Q: The target is a DUF4258 domain-containing protein from Cupriavidus: MKIVISPAIAKKLVAKHGGIRDVEIRQAFANRVGQILVDDREEHASDPPTHWFCAKTDTGRMLKIVYVRRDDTIFLKTAYEPALPTVAFYRRMCLAGRS

The starting minibinder is: GEEEEEEEYENRELLAPLGGAPIEMEEKDIKLELRRDKNGNKYVLVRFRYKMKGRWEIAEVPIPYNDFREFKKLSIKSKAIYLVIEAQ

Predicted complex (target, then binder):
């Protein structure tokens, strides 16, 4: 699997509150055990559609990862620490399915 | 800002699996009680009511103290969504 994080996105994510580094994003992809969801909001339906999941970095930091996929390549759209409701939802609905 | 947009985006994603209807709750509908479990660990028992599709519901959920710190920072809309998820 190939993961592309553009320089513009990488710079934005490092500058964010809390800062999220390339290595943390790659760890979240490697550590994912939960389901991947598709963004189903009609007003933001994209082409290609966006996907998201939550996973922990190696240090236990929970990240929400949002990306699009073309062929065998993943293009990161954004990453951030999810708010508590999203963490609770993901734990109950997306890990209960045993990934 | 970007943080508010992310919160609104996440809230909209979470409403669909809860039935899609808005959850009516005000801060006054939430009561908090700090407690300790049998091992001495702090948690907060949250007693709350909410209105959904014209019906009032009452529930209570325990929140680990680490999560309570984050819970306090949430908007009332996000608090409501979180509490209803945990009450499932």

A: All structures here are computed rather than measured, as is every verdict on whether a change strengthens, weakens or preserves binding.

Q: Does the binder hold onto the target as well as before with I85V?

A: No, it is predicted to hold on less well. I85, in the binder's third helix, rests against target A88 and F89 and makes a backbone hydrogen bond to R92. Valine, a carbon shorter, only grazes R92. Binder P17 also loses target F89, while binder E70 gains L84. This hydrophobic patch seems to need isoleucine's reach, so the starting design stays the parent.

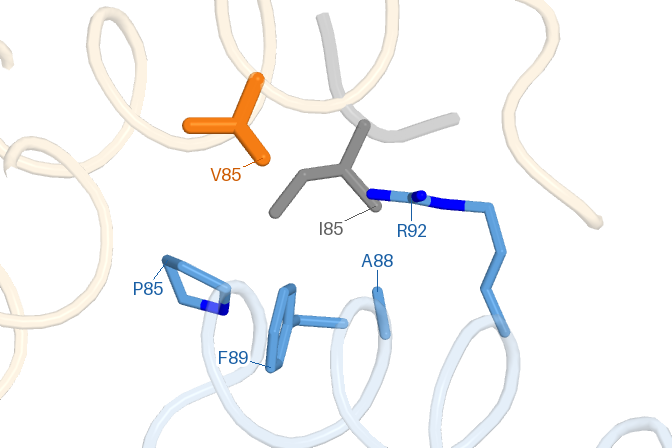
I85V near target P85, A88, F89 and R92, with the old side chain gray, the new one orange and target residues blue, as in every close-up. These views use one predicted model apiece and draw its polar contacts as dashes; the text goes by what most predictions agree on, which may be fewer bonds.

Q: Does the Y82T mutant bind less or more avidly than the parent?

A: Far less avidly, by prediction. Y82, also in the third helix, lays its ring against target L84, P85 and A88. With threonine, the binder cannot be placed reliably. A small, branched side chain probably cannot cover that nonpolar surface.

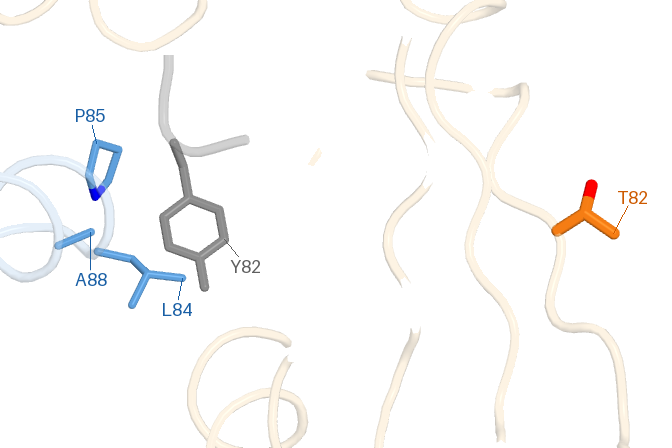
Y82T laid onto the parent's pose, beside target L84, P85 and A88.

Q: How do E10I and F71E together affect the favourability of binding?

A: Predicted favourability drops steeply. E10, in the binder's first helix, forms a salt bridge with target K64, hydrogen-bonds to Y80 and T86, and leans on Y80. F71, in the second helix, just brushes target L84. The mutant's position is uncertain. Losing the polar bonds or placing a charge near leucine could each be costly.

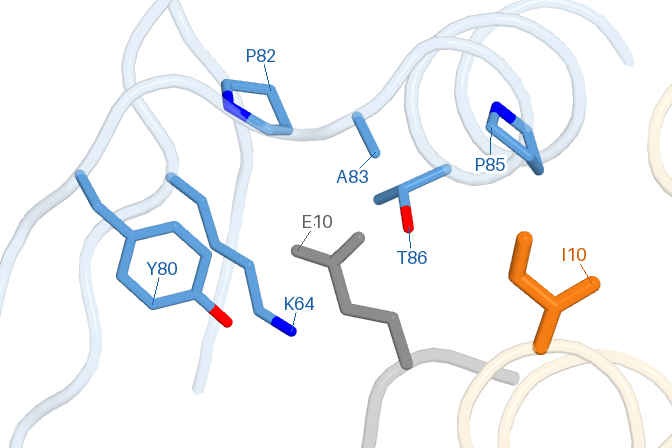
E10I laid onto the parent's pose, among target K64, Y80, P82, A83, P85 and T86.

Q: Is binding worse or better with E2T plus Y82F?

A: Worse, in the prediction. E2, at the start of the first helix, pairs with target K12 and K16, whereas threonine finds no lasting partner. F82 keeps tyrosine's contacts with target L84, P85 and A88. The lost salt bridges are the visible change, but the missing hydroxyl may matter too.

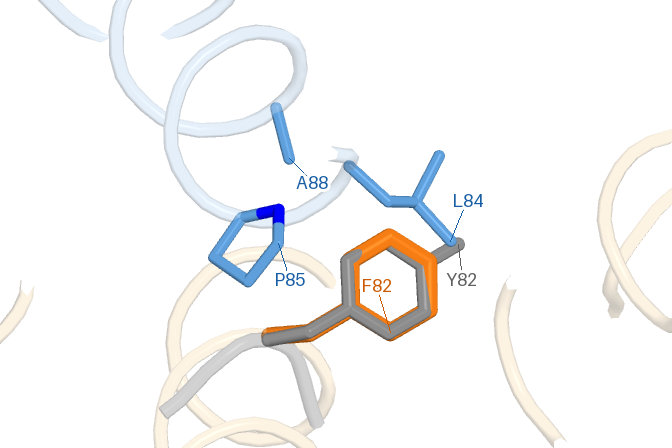
Y82F beside target L84, P85 and A88.

Q: Suppose we introduce E13L and Q88E. What happens to binding?

A: It is predicted to decrease. E13, in the first helix, sits near the like-charged target D39, but also bridges to K64 and both touches and hydrogen-bonds to W52. Leucine can make neither polar bond. Q88, at the binder's tip, only skims target R92. No dependable arrangement emerges for the mutant, and the two swaps cannot be judged separately.

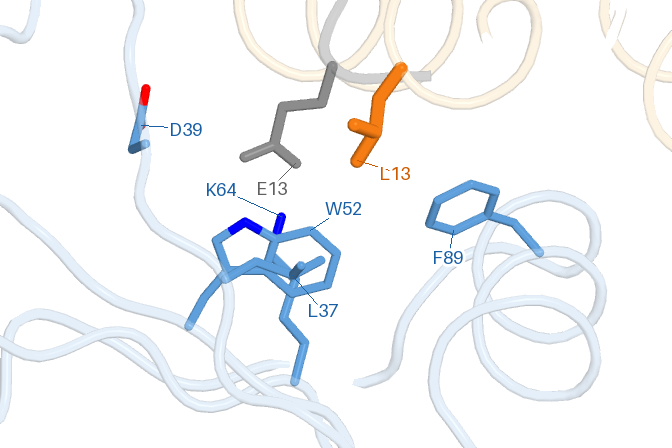
E13L near target L37, D39, W52, K64 and F89.

Q: Does E10D with D67E improve binding, or is it a liability?

A: It improves predicted binding. The shorter D10 keeps the salt bridge to target K64 and the hydrogen bond and contact with Y80, though it gives up T86. In the second helix, E67 still touches target L84 and now reaches R91 for a salt bridge. Binder I81 also settles against target P85. The new bridge is a plausible source of the gain, but neither swap is isolated. Both carry forward in the new parent.

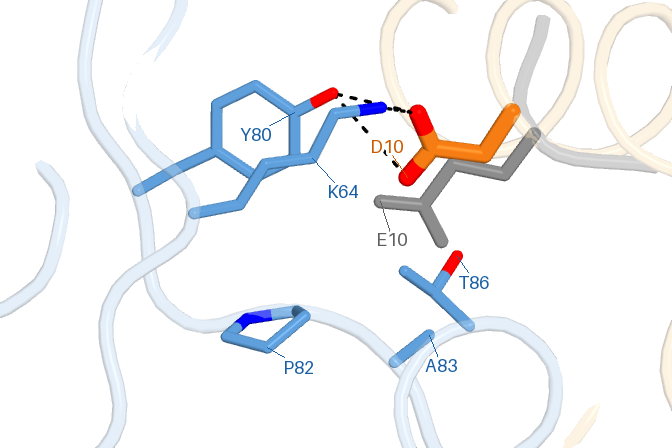
E10D among target K64, Y80, P82, A83 and T86.

Q: Does the E86I mutant hold on as well as this parent?

A: Yes, about as well, as computed. E86, in the third helix, touches target A88 and bridges to R91; isoleucine merely brushes A88 and R92. Binder E67 loses target L84, binder I81 loses P85, and binder I85 loses its backbone bond to R92. The contacts don't explain why this costs so little. The parent keeps E86.

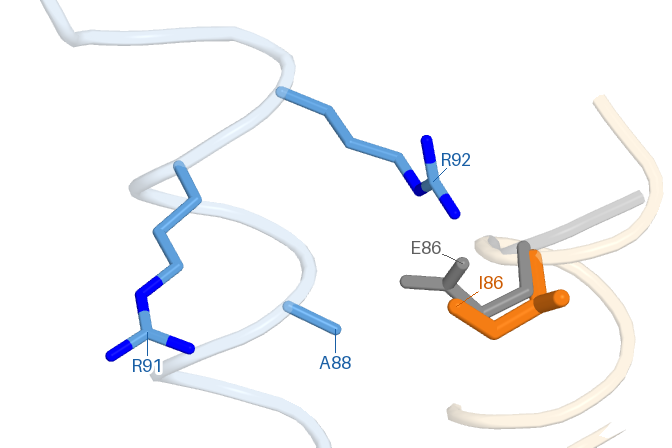
E86I beside target A88, R91 and R92.

Q: Is binding less or more avid with E13Y?

A: Predicted binding is far less avid, and the binder finds no trustworthy placement. Tyrosine removes the charge that paired with target K64 and brings a bulky ring to the spot beside W52. Since the mutant containing E13L also suffered, glutamate's polar bonds probably outweigh its repulsion from target D39.

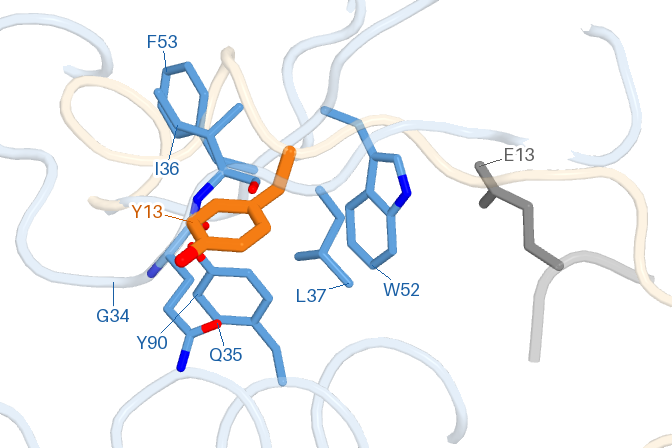
E13Y laid onto the parent's pose, with target residues including L37, W52, F53 and Y90.

Q: What does E86D do to the favourability of binding?

A: It goes down sharply in the prediction. Glutamate's contacts with target A88 and R91 give way to an unresolved interface. Losing the salt bridge can't be the whole reason, since isoleucine is tolerated. Perhaps aspartate, a poor helix former with its charge close to the backbone, unsettles this end of the binder.

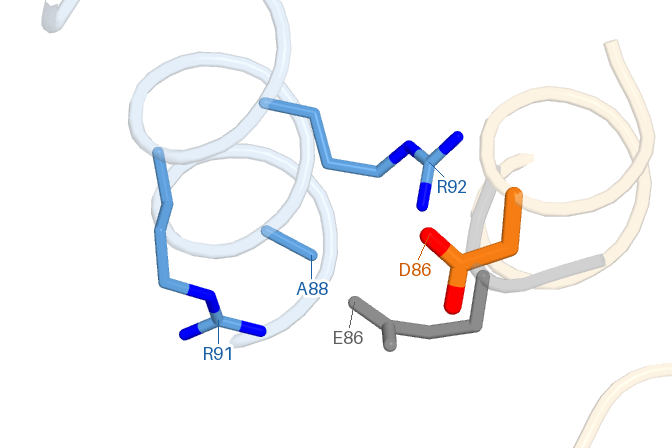
E86D beside target A88, R91 and R92.

Q: Is binding worse or better when E67D accompanies E86D?

A: Far worse than the parent's, as modelled. Both glutamates bridge to target R91, with E67 also touching L84 and E86 touching A88. Shortening both leaves the docking uncertain. E86D alone already causes a large drop, so this says little about position 67.

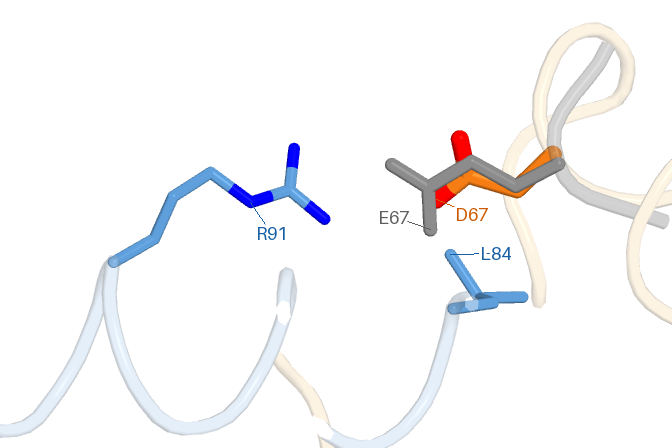
E67D beside target L84 and R91.

Q: What happens to binding if we introduce E2Y and Q88D?

A: Predicted binding stays about level. Y2 abandons the salt bridges to target K12 and K16 and lies against Y80 and A83. D88 makes a backbone hydrogen bond to target R92, which glutamine only skimmed. Gains may offset losses, or neither end of the binder may matter much. Neither swap is kept.

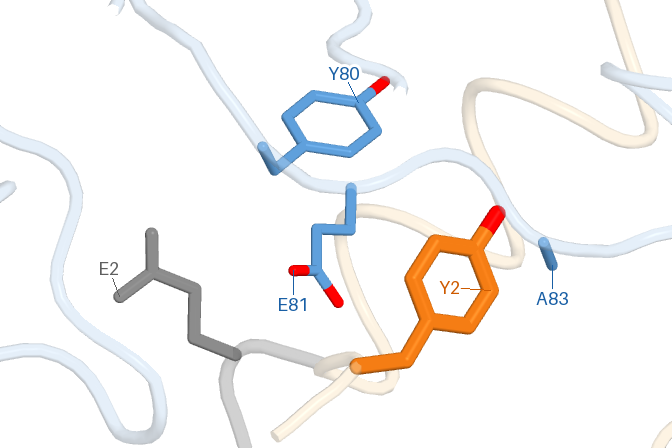
E2Y near target Y80, E81 and A83, with the old binder laid onto the new pose.

Q: Is R12E an improvement or a liability?

A: A predicted liability. The parent's R12, in the first helix, has no steady partner on the target. Glutamate might seem suited to the nearby target R41, but it hardly meets R41 or H44, and binder Y9 loses its hydrogen bond to target D39. The cost may be indirect, through a shift in the helix.

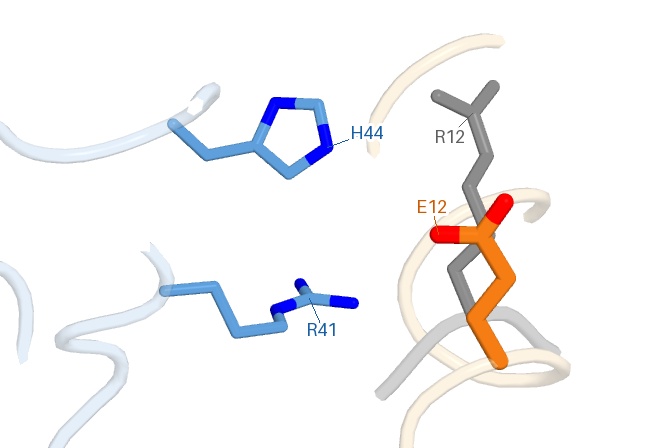
R12E near target R41 and H44.

Q: Does the binder hold on as well with D10Y and E86D?

A: No, its predicted hold is far weaker, with no convincing way to dock. D10Y replaces the acid that binds target K64 and Y80 with a large neutral ring, and E86D shortens a partner of target R91. Because E86D is so damaging alone, tyrosine's share is unknown.

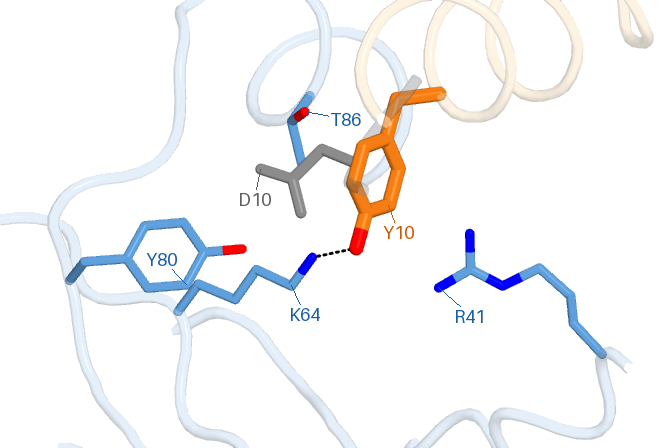
D10Y among target R41, K64, Y80 and T86.

Q: Does the E2H mutant bind less or more avidly?

A: About equally avidly, by prediction. Histidine gives up the salt bridges to target K12 and K16 and makes no stable contact instead. Those bridges appear dispensable in this parent, perhaps because water competes for charges at the interface's edge. That also cautions against blaming E2T for the earlier loss with Y82F.

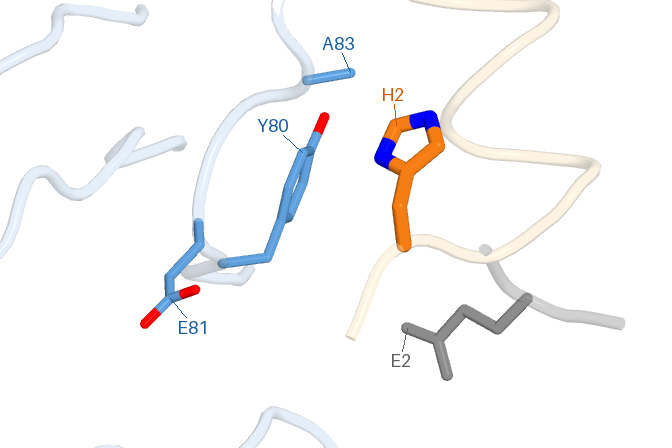
E2H near target Y80, E81 and A83, with the old binder laid onto the new pose.

Q: How does E2Q affect the favourability of binding?

A: It is essentially unaffected in the prediction. Glutamine has glutamate's shape without its charge, and it stays against target K16 while losing the salt bridges. Again the charge seems optional, though the parent retains E2.

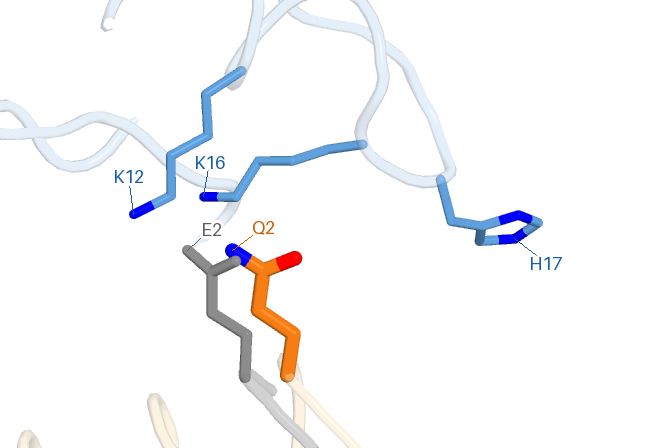
E2Q beside target K12, K16 and H17.

Q: Is binding worse or better with E6D?

A: It is computed to be worse. E6, in the first helix, lies against the ring of target Y80, which aspartate scarcely reaches. Binder D10 gains a hydrogen bond to target T86, apparently without making up the loss. With charge unchanged, side-chain length is the likely issue.

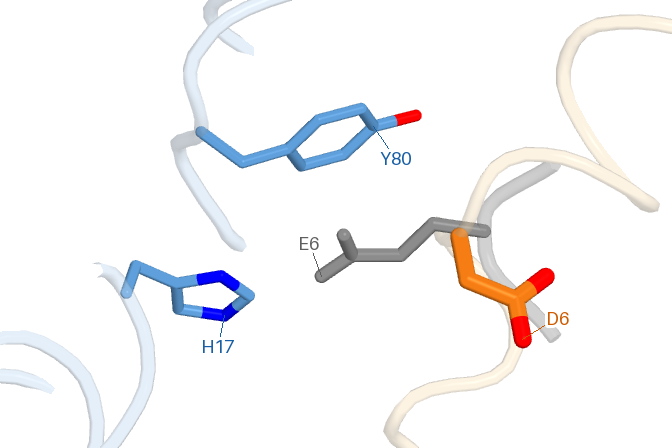
E6D beside target H17 and Y80.

Q: And if we introduce P17L, what happens to binding?

A: Predicted binding increases. P17, in the first helix, touches target F89. Leucine keeps that contact and extends to target L37, while binder Q88 comes to rest on target M93. The larger nonpolar side chain probably covers this hydrophobic patch better, and replacing proline may also steady the helix. P17L joins the parent.

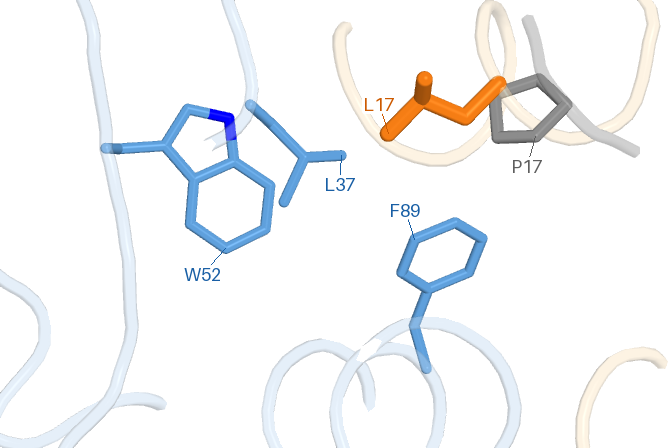
P17L near target L37, W52 and F89.

Q: Does L18V improve binding, or is it a liability?

A: It is predicted to be a liability. L18, next along the first helix, makes only glancing contact with target F89, and valine sits against it more fully. Binder Q88 trades target M93 for a backbone hydrogen bond to R92. These contacts don't clearly explain the decline; valine's weaker preference for helices may contribute. L18 stays.

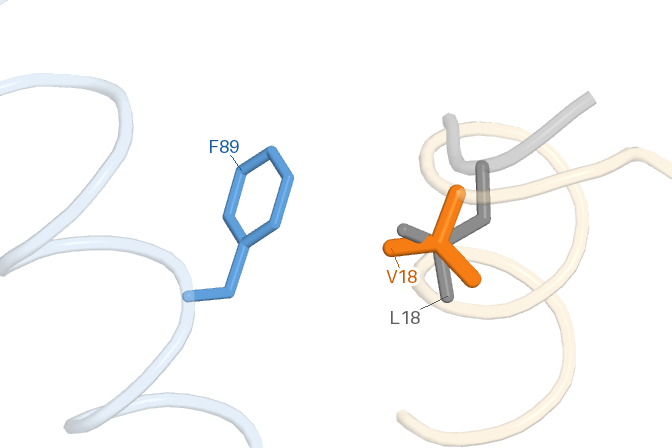
L18V beside target F89.

Q: Which design comes out best overall?

A: The one carrying E10D, P17L and D67E. It is predicted to bind far better than the start, with a confidently modelled interface: GEEEEEEEYDNRELLALLGGAPIEMEEKDIKLELRRDKNGNKYVLVRFRYKMKGRWEIAEVPIPYNEFREFKKLSIKSKAIYLVIEAQ

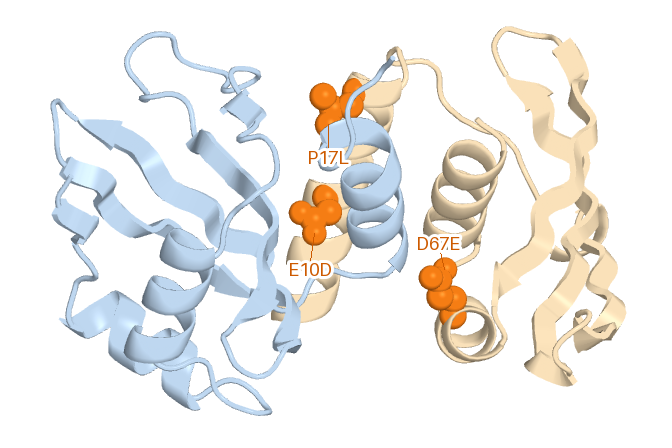
The final complex, with the target pale blue, the binder pale orange and side chains that differ from the start as orange spheres.

Q: What does this target want from a binder?

A: The predictions favor generous nonpolar cover of the target's helical stretch from L84 to F89, extending to L37. Binder Y82, I85 and L17 supply it, alongside L14 and L74, which were never varied. Position 82 appears to need a large ring, 85 prefers isoleucine to valine, and 17 and 18 do best with leucine among the residues tried.

Beside that patch, the predictions favor acids of suitable length: D10 at target K64 and Y80, E13 at W52, E6 against Y80, and E67 reaching R91, although D10 and E67 are supported only as a pair. Position 86 accepts glutamate or isoleucine, and position 2 tolerates several side chains.

They disfavor smaller side chains at 82 and 85, aspartate at 6 or 86, tyrosine at 13 and glutamate at 12. Replacing the acid at 10 also looks risky, though it was only tried alongside other swaps.